# An antibody interface with a DUF2190 domain-containing protein

We began with an antibody Fv set against the loops and strands of a DUF2190 domain-containing protein. Every structure and outcome here came from computation, and none from experiment.

The starting design: VH: QVQLQESGPGLVKPSETLSLTCTVSGFSLSFLNIHWVRQAPGKGLEWLGVIYEGGVTGYNTPFTSRLTISVDTSKNQFSLKLSSVTAADTAVYYCARDELGALDHWGQGTLVTVSS VL: EIVLTQSPDFQSVTPKEKVTITCRASQSVGKNLHWYQQKPDQSPKLLIKHASTLESGIPSRFSGSGSGTDFTLTINSLEAEDAATYYCQQLSKDYLTFGQGTKLEIK

The target: MKHILLSLAFAASFVASPVHAEGAIIGKVVEVRIDFDGKGLVTFADTIVGTQPACAIAGYNHSMSFDAATAGGKAMYAMALLAKSSDATVYGMGKGTCVTYGVVEDASILFLK

Structure prediction before any mutation:
Amino acid sequence: MKHILLSLAFAASFVASPVHAEGAIIGKVVEVRIDFDGKGLVTFADTIVGTQPACAIAGYNHSMSFDAATAGGKAMYAMALLAKSSDATVYGMGKGTCVTYGVVEDASILFLK
Amino acid sequence: QVQLQESGPGLVKPSETLSLTCTVSGFSLSFLNIHWVRQAPGKGLEWLGVIYEGGVTGYNTPFTSRLTISVDTSKNQFSLKLSSVTAADTAVYYCARDELGALDHWGQGTLVTVSS
Amino acid sequence: EIVLTQSPDFQSVTPKEKVTITCRASQSVGKNLHWYQQKPDQSPKLLIKHASTLESGIPSRFSGSGSGTDFTLTINSLEAEDAATYYCQQLSKDYLTFGQGTKLEIK
């Protein structure tokens, strides 16, 4: 006589995780944008890797944002310009947020190689 | 200033393929991400799909088997093909530019009638 | 798919009154919610981007607010020319949805 195991499956309520996903890239800078309010984008030749935050839309999956109205954002803007003009390789790290533009992942770190 | 203009035949027979072109002109500071949106007479806006830089597309689920969106970058022309059309595909068809997730520029629209 | 539900579907309003239109998203869209005005036989026109940023050339009587799932478009002294259909829109990754629309008519 074989025993039938009745598995009780509990339906778990899924709540959106608060875990921040972050993008990363090693590559060349192909475009730097600055808007008149100081918001800007650094755009890489290759697609950003890793898991970008849900706020980041697919049309900007090769860009990170910065806010040059802040001291750190202004330094990132200057580094992005230098990287583009010198054809340098940049290590870019995302912050896992989209505060500057709402739909582009904010840059956390830019390493100029 | 970016300007968009839809063009194509206004009348298409049932079961045939609807083919439209969006021509983009004017100055643009950024890469062009183009969406197609349609509106049946007296109805709301219905998103069809998008094409991004590099030719990556996204389609609205009901259209995935019938819809093709493409680009000819040498002419700044975006194309829409919708196969196997029926009267339900009668609508005004728009192309629109995506700027940071918002559709900030729209064409004037072109009416396509599918008549039996 | 993120469903956007607008309220009301239809509203008849008197000039100079304050008008409020709501949009509820089926899941959070952050501030990635945009508003359009469409007059008869015209293309939609962007009014408000990213929940609350007024598009260039749009009168200051239009404003937007909200984040997450609940959003509001406000017209703070309705003009006769504001009779139109209003749509909310979101874009998440590569999938875009519109609300069903809200038609405003003038009494």
């Amino acid at each position: 006589m074989k025993h039938i195991l009745l598995s009780l499956a509990f339906a778990a309520s899924f709540v959106a995780s608060p875990v921040h996903a972050e993008g990363a890239i090693i590559g060349k800078v192909v475009e730097v944008r600055i808007d008149f309010d100081g918001k800007g984008l650094v755009t890489f030749a290759d697609t950003i890797v890793g898991t970008q935050p849900a706020c980041a839309i697919a049309g900007y999956n090769h860009s990170m944002s910065f806010d040059a109205a802040t001291a750190g954002g202004k330094a990132m803007y200057a580094m992005a310009l230098l990287a583009k003009s010198s054809d340098a390789t940049v290590y870019g790290m995302g912050k896992g947020t989209c505060v500057t533009y709402g739909v582009v992942e904010d840059a956390s770190i830019l390493f100029l190689k | 200033q970016v300007q968009l203009q839809e063009s194509g035949p206004g009348l298409v027979k049932p079961s045939e393929t609807l083919s439209l072109t969006c021509t983009v002109s004017g100055f643009s500071l950024s890469f062009l991400n183009i969406h197609w949106v349609r509106q049946a007479p007296g109805k709301g806006l219905e998103w069809l799909g998008v094409i991004y830089e590099g030719g990556v597309t996204g389609y609205n689920t009901p259209f995935t088997s019938r819809l093709t969106i493409s680009v000819d970058t040498s002419k700044n022309q975006f194309s829409l093909k919708l196969s196997s059309v029926t009267a339900a595909d009668t609508a005004v068809y728009y192309c629109a530019r995506d700027e940071l997730g918002a559709l900030d520029h729209w064409g004037q629209g072109t009416l396509v009638t599918v008549s039996s | 798919e993120i469903v956007l539900t607008q309220s009301p579907d239809f509203q008849s309003v008197t000039p100079k009154e304050k008008v409020t239109i709501t949009c509820r998203a089926s899941q959070s869209v952050g501030k990635n919610l945009h508003w359009y005005q469409q007059k008869p036989d015209q293309s939609p026109k962007l009014l408000i981007k990213h929940a609350s940023t007024l598009e260039s050339g749009i009168p200051s009587r239009f404003s937007g607010s909200g984040s997450g799932t609940d959003f509001t478009l406000t017209i703070n002294s309705l003009e006769a020319e504001d009779a139109a259909t209003y749509y909310c829109q979101q874009l998440s990754k590569d999938y875009l949805t519109f609300g069903q629309g809200t038609k405003l008519e003038i009494k």

Numbering runs sequentially along each chain. In CDR-H3, heavy-chain Leu100 lay against target Tyr60, Tyr101 and Val103, its backbone hydrogen-bonded to Tyr60, while heavy-chain Glu99 formed a salt bridge with target Arg33. In CDR-H2, heavy-chain Tyr52 covered target Ala58 and Gly59, and heavy-chain Glu53 hydrogen-bonded to target His62. Light-chain Asn32 met target Gly102 and Val103, and light-chain Leu91 and Lys93 met target Ile57 and Ala58, respectively.

Each candidate was built from, and compared with, the best design so far, which I'll call the template.

## CDR-H1 and CDR-H3, facing target Glu31 and Arg33

Under the first mutations, heavy-chain leucine 29 to serine, serine 30 to threonine and glutamate 99 to aspartate, predicted affinity went up sharply. Heavy-chain Ser30 had only grazed target Arg33, whereas Thr30 rested on target Glu31 and hydrogen-bonded to it through backbone and side chain. Heavy-chain Asp99 kept the salt bridge and added a hydrogen bond to target Tyr60, so the shorter acid may have fitted better. Heavy-chain position 29 stayed peripheral. No single mutation could claim the gain, and all three entered the template.

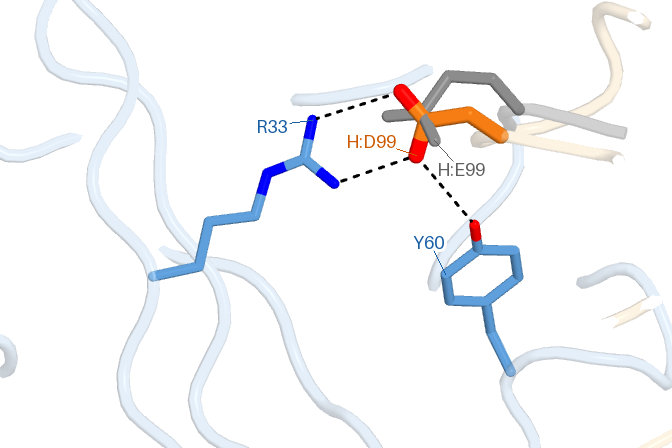
Heavy-chain glutamate 99 to aspartate, with the old side chain gray, the new one orange, and target Arg33 and Tyr60 blue. Each close-up shows one of several predicted models, with close polar atoms joined by dashes; the discussion ignores those that don't recur across predictions.

Under heavy-chain serine 29 to lysine and threonine 30 to isoleucine, modelled binding was worse. The lysine found no steady partner. The isoleucine still leaned on target Glu31, but the hydrogen bonds there disappeared. Isoleucine branches like threonine yet has no hydroxyl to offer a carboxylate, which may explain part of the loss.

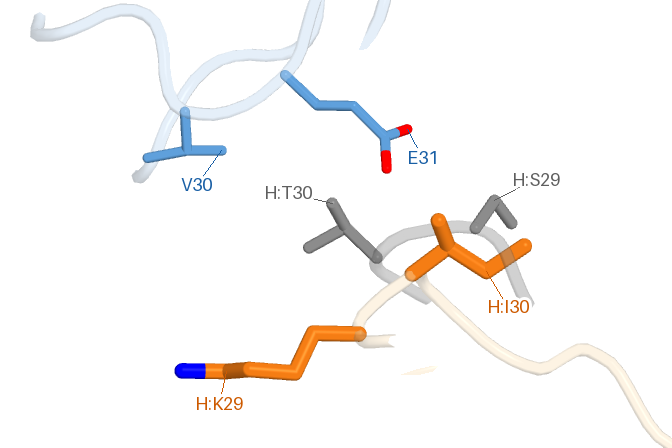
Heavy-chain threonine 30 to isoleucine and serine 29 to lysine, beside target Val30 and Glu31.

With heavy-chain aspartate 99 to glutamate and leucine 100 to isoleucine in place, predicted binding fell. The glutamate held target Arg33 but lost the hydrogen bond to target Tyr60. The isoleucine kept target Tyr60 and Tyr101 but missed Val103, perhaps because it branches closer to the backbone than leucine.

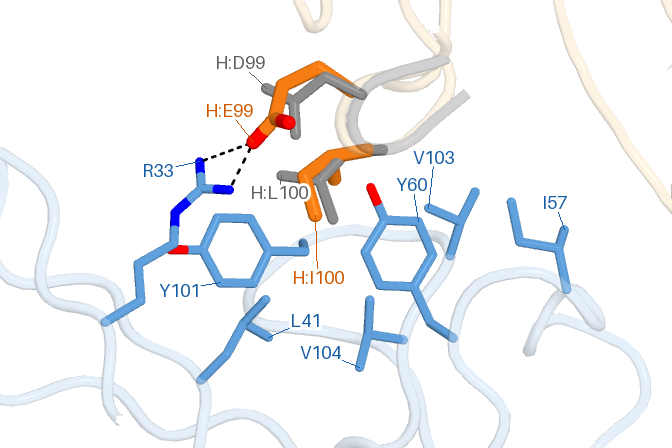
Heavy-chain leucine 100 to isoleucine and aspartate 99 to glutamate, with target Arg33, Tyr60, Tyr101 and Val103.

The next mutations were heavy-chain threonine 30, aspartate 98 and leucine 100, each to valine, and the prediction was weaker binding than the template's. Heavy-chain Val30 retained the backbone hydrogen bond to target Glu31 but lacked the side-chain one. Heavy-chain Val100 fell short of target Val103, while heavy-chain position 98 merely brushed target Tyr60 before and after.

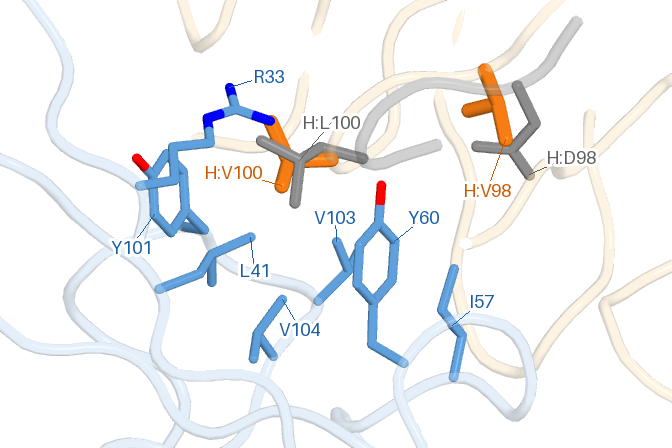
Heavy-chain leucine 100 to valine and aspartate 98 to valine, with target Ile57, Tyr60, Tyr101 and Val103.

## Both chains along the target's Tyr60 loop

Under heavy-chain threonine 30 to asparagine and leucine 100 to valine, plus light-chain lysine 93 to leucine, computed affinity went down. The asparagine hardly reached target Glu31, and the valine again missed target Val103. In CDR-L3, light-chain Leu93 stayed against target Ala54 but lost the backbone hydrogen bond with target Ala58. The whole antibody also shifted, making the loss hard to assign.

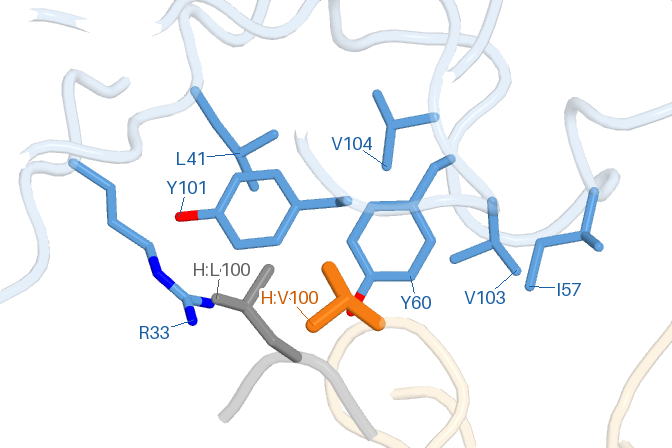
Heavy-chain leucine 100 to valine, among target Tyr60, Tyr101 and Val103.

Under heavy-chain threonine 30 to histidine and tyrosine 52 to phenylalanine, plus light-chain histidine 50 to glutamine, predicted binding was worse. The phenylalanine covered target Ala58 and Gly59 as tyrosine had, and the glutamine, in CDR-L2, only skimmed target Tyr101. The likelier cost lay in CDR-H1, where heavy-chain His30 touched target Glu31 without hydrogen bonding, and heavy-chain Asn33 lost its bond to the target Gly59 backbone.

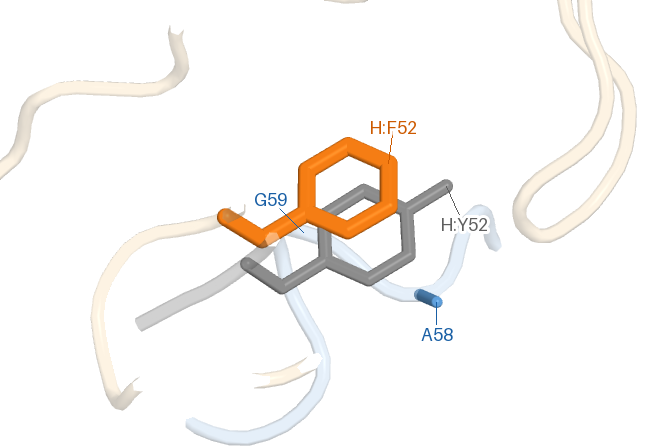
Heavy-chain tyrosine 52 to phenylalanine, beside target Ala58 and Gly59.

With heavy-chain aspartate 99 to leucine, leucine 100 to isoleucine and glycine 101 to tryptophan in place, expected binding fell steeply. The antibody could not be placed reliably, so there were no new contacts to read. Plausibly, removing the acid left target Arg33 without its partner, while tryptophan crowded the spot where glycine had just reached target Ile57.

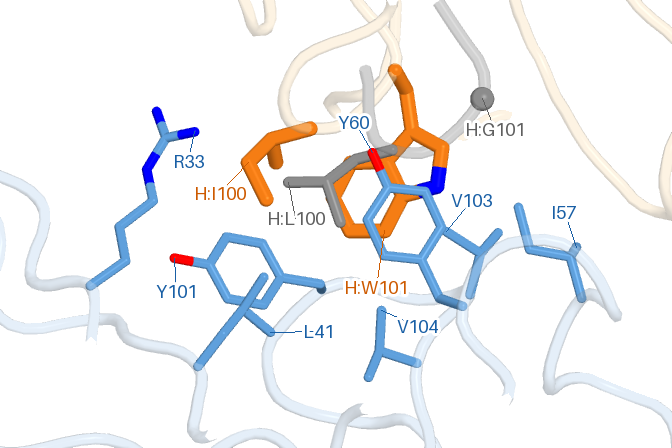
Heavy-chain leucine 100 to isoleucine and glycine 101 to tryptophan, with target Arg33, Ile57, Tyr60 and Tyr101.

## The loops around target Tyr101 and Val103

For heavy-chain glutamate 53 to glycine with light-chain asparagine 32 to valine, the prediction was improved binding. Heavy-chain Glu53 no longer had a steady contact in the template, and glycine made none. In CDR-L1, light-chain Val32 traded a hydrogen bond to the target Gly102 backbone for nonpolar contact there, keeping target Val103. Light-chain Asp94 settled against target Ile57, although heavy-chain Asn33 and Asp99 lost their hydrogen bonds to target Gly59 and Tyr60. This mixed exchange did not clearly explain the gain. The candidate became the template.

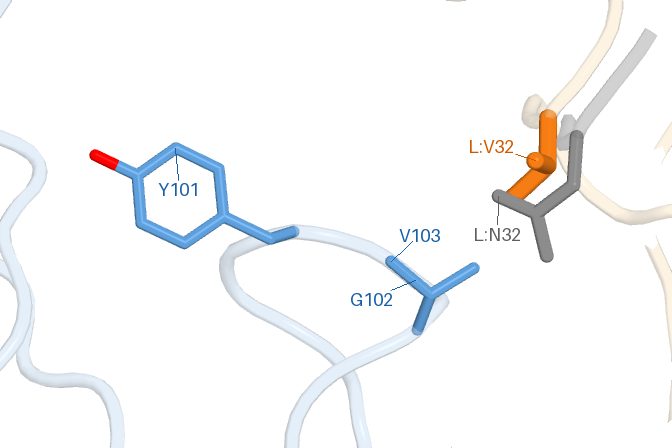
Light-chain asparagine 32 to valine, beside target Tyr101, Gly102 and Val103.

Under heavy-chain threonine 30 to proline, with light-chain valine 32 to asparagine and aspartate 94 to asparagine, predicted affinity went down. Proline has no backbone amide hydrogen to donate, and the bond to target Glu31 vanished. Light-chain Asn32 kept only target Val103. Light-chain Asp94 had touched target Ile57 and hydrogen-bonded to the target Ala58 backbone, but its replacement merely grazed Ala58.

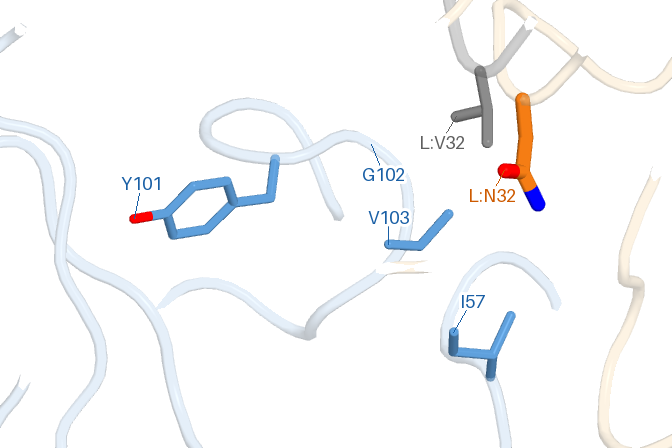
Light-chain valine 32 to asparagine, with target Ile57, Tyr101, Gly102 and Val103.

Under heavy-chain serine 29 to tyrosine and leucine 100 to tryptophan, plus light-chain histidine 50 to lysine, modelled binding was far worse. No dependable arrangement of the complex emerged. The serine and histidine had been marginal contacts, so my suspicion fell on tryptophan overfilling the leucine's site, though this candidate did not isolate it.

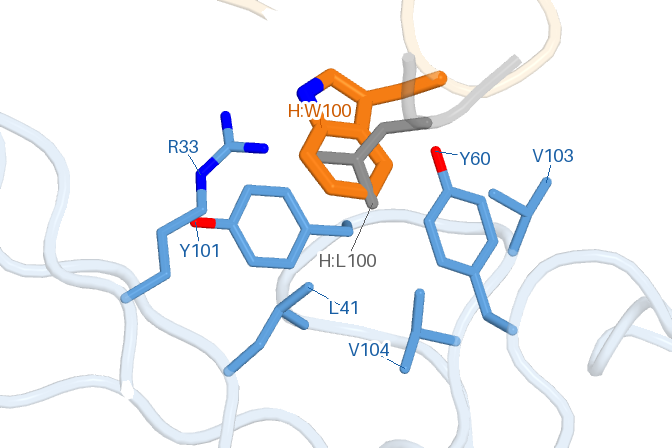
Heavy-chain leucine 100 to tryptophan, with target Tyr60, Tyr101 and Val103.

## CDR-H2 and the rim of the interface

With heavy-chain tyrosine 52 to leucine and valine 56 to aspartate in place, predicted binding stayed about level. Leucine covered target Ala58 and Gly59, suggesting that this patch did not require an aromatic ring. The aspartate lost valine's faint contact with target Ala58 and Asn61. Heavy-chain Asn33 regained target Gly59, while light-chain packing on target Ile57 slipped away. The template was retained.

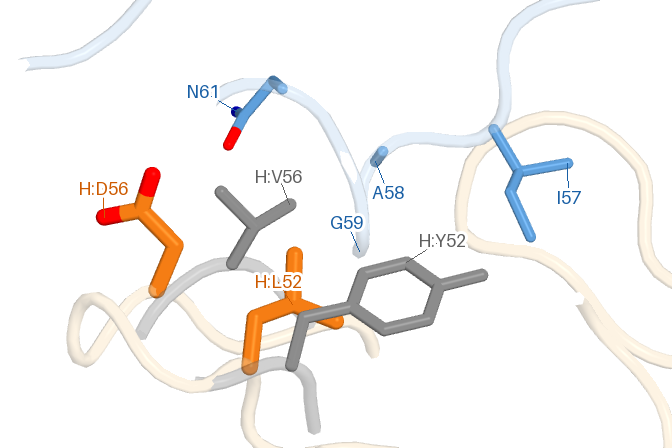
Heavy-chain tyrosine 52 to leucine and valine 56 to aspartate, with target Ile57, Ala58, Gly59 and Asn61.

For heavy-chain glycine 58 to serine with light-chain valine 32 to asparagine, computed binding was essentially unchanged. The serine made no steady contact. The asparagine restored the hydrogen bond to the target Gly102 backbone, while light-chain Asp94 let go of target Ile57 and Ala58. This edge apparently accepted either polar or nonpolar contact, which cautioned against crediting valine alone for the earlier gain. Neither mutation was kept.

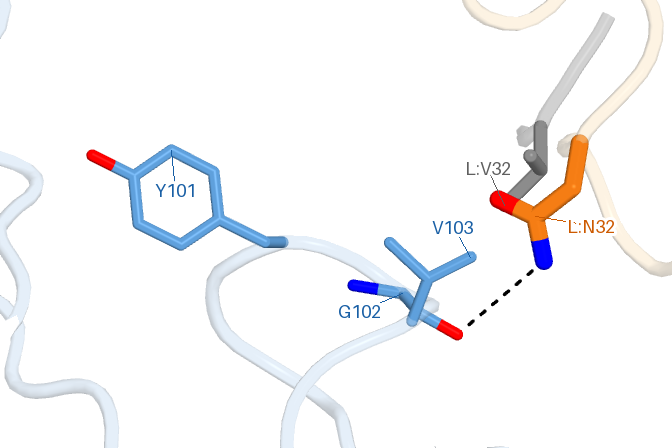
Light-chain valine 32 to asparagine, beside target Tyr101, Gly102 and Val103.

Under heavy-chain serine 28 to leucine and threonine 30 to serine, plus light-chain valine 32 to asparagine, expected affinity went down. Heavy-chain Leu28 lost a glancing contact with target Glu31, while heavy-chain Ser30 preserved the backbone bond to it. The light chain made much the same trade as in the previous candidate. That pointed toward the heavy-chain mutations, although their contacts offered little explanation.

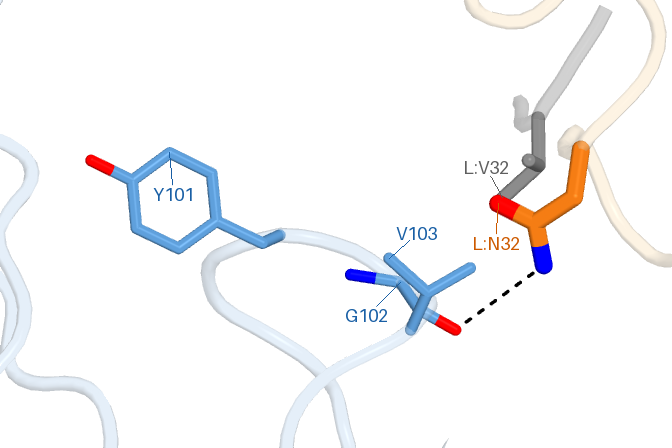
Light-chain valine 32 to asparagine, with target Gly102 and its neighbors Tyr101 and Val103.

## CDR-H3 and its neighbors over target Ile57 to Tyr60

Under heavy-chain tyrosine 52 to leucine and leucine 100 to tyrosine, predicted binding was far worse. The complex was too uncertain to interpret. Since heavy-chain Leu52 had been tolerated before, the new tyrosine was the likelier cause. Like tryptophan, it may have been too bulky for the space among target Tyr60, Tyr101 and Val103.

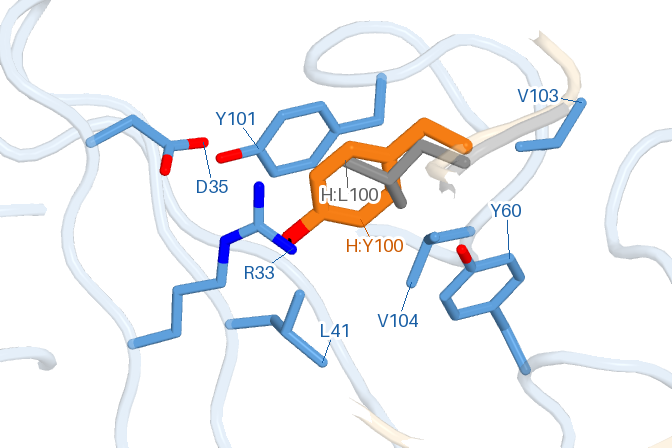
Heavy-chain leucine 100 to tyrosine, with target Arg33, Tyr60, Tyr101 and Val103.

With heavy-chain tyrosine 52 to leucine, glycine 58 to serine and aspartate 98 to glutamate in place, modelled binding rose. The leucine still covered target Ala58 and Gly59, the serine had no steady partner, and the glutamate brushed target Ile57 and Tyr60 as aspartate had. The benefit may therefore have been indirect. Heavy-chain Asn33 recovered its hydrogen bond to target Gly59, and light-chain His50 and Lys93 settled on target Val103 and Ala54, respectively, though light-chain Val32 and Asp94 lost contacts. This candidate became the template.

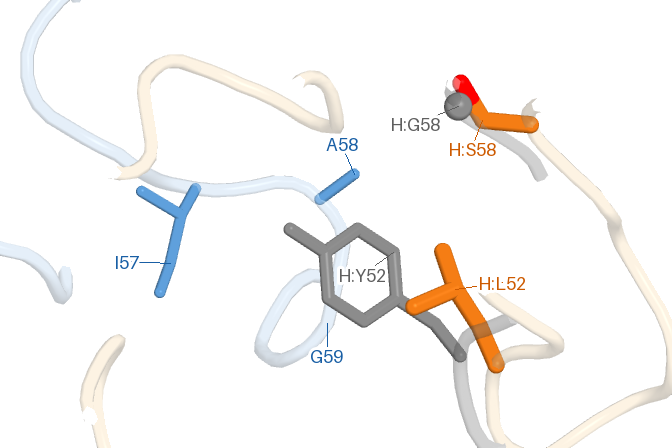
Heavy-chain tyrosine 52 to leucine and glycine 58 to serine, with target Ile57, Ala58 and Gly59.

For heavy-chain glutamate 98 to arginine with light-chain leucine 91 to isoleucine, the prediction was greatly weakened binding. No trustworthy placement emerged. Both original residues had only skimmed the target around Ile57, so their contacts did not explain the drop. The charge reversal or the altered branching may have disturbed the antibody's own loops.

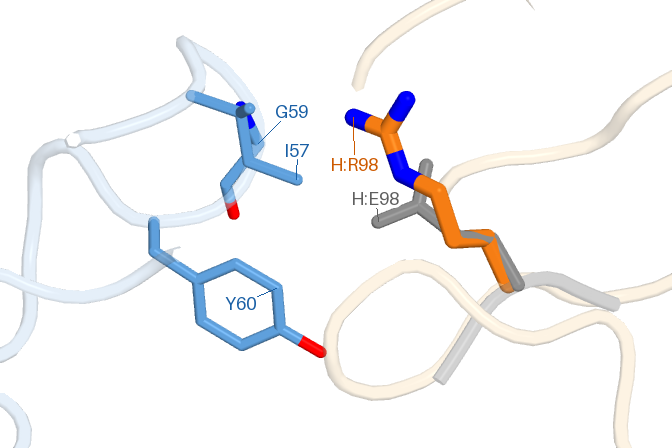
Heavy-chain glutamate 98 to arginine, with target Ile57, Gly59 and Tyr60.

## The interface as a whole

The best design was the template that emerged from the fifteenth candidate, with a confidently modelled interface and far better predicted binding than the start. It carried heavy-chain Ser29, Thr30, Leu52, Gly53, Ser58, Glu98 and Asp99, together with light-chain Val32.

Its sequence: VH: QVQLQESGPGLVKPSETLSLTCTVSGFSSTFLNIHWVRQAPGKGLEWLGVILGGGVTSYNTPFTSRLTISVDTSKNQFSLKLSSVTAADTAVYYCAREDLGALDHWGQGTLVTVSS VL: EIVLTQSPDFQSVTPKEKVTITCRASQSVGKVLHWYQQKPDQSPKLLIKHASTLESGIPSRFSGSGSGTDFTLTINSLEAEDAATYYCQQLSKDYLTFGQGTKLEIK

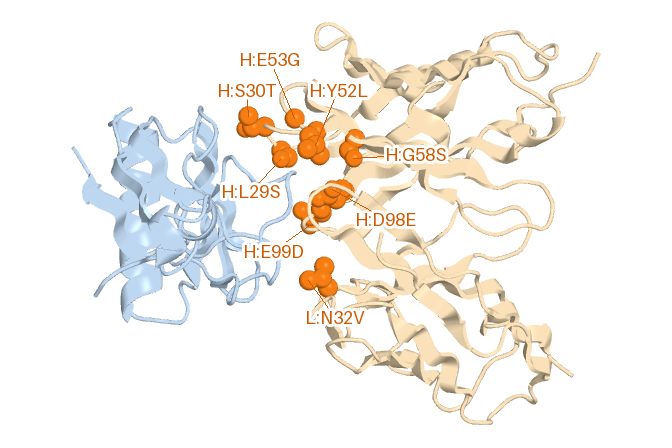
The whole final complex, with the target pale blue, the binder pale orange, and side chains that differ from the start as orange spheres.

So what did this target want from a binder? The predictions favored leucine at heavy-chain 100, fitted among target Tyr60, Tyr101 and Val103, beside a short acid at heavy-chain 99 for target Arg33. They favored threonine at heavy-chain 30, hydrogen-bonded to target Glu31. Along the target's Ala58 and Gly59, the best design offered a hydrophobic side chain at heavy-chain 52 and hydrogen bonds from heavy-chain Asn33 and the backbone of light-chain Lys93. Light-chain 32 appeared to accept valine or asparagine against target Val103.

The predictions argued against aromatic or beta-branched residues at heavy-chain 100, replacing heavy-chain Thr30, removing the acid at heavy-chain 99, adding bulk at heavy-chain 101, and pairing heavy-chain Arg98 with light-chain Ile91. Because every candidate combined mutations, each of these preferences remained an inference.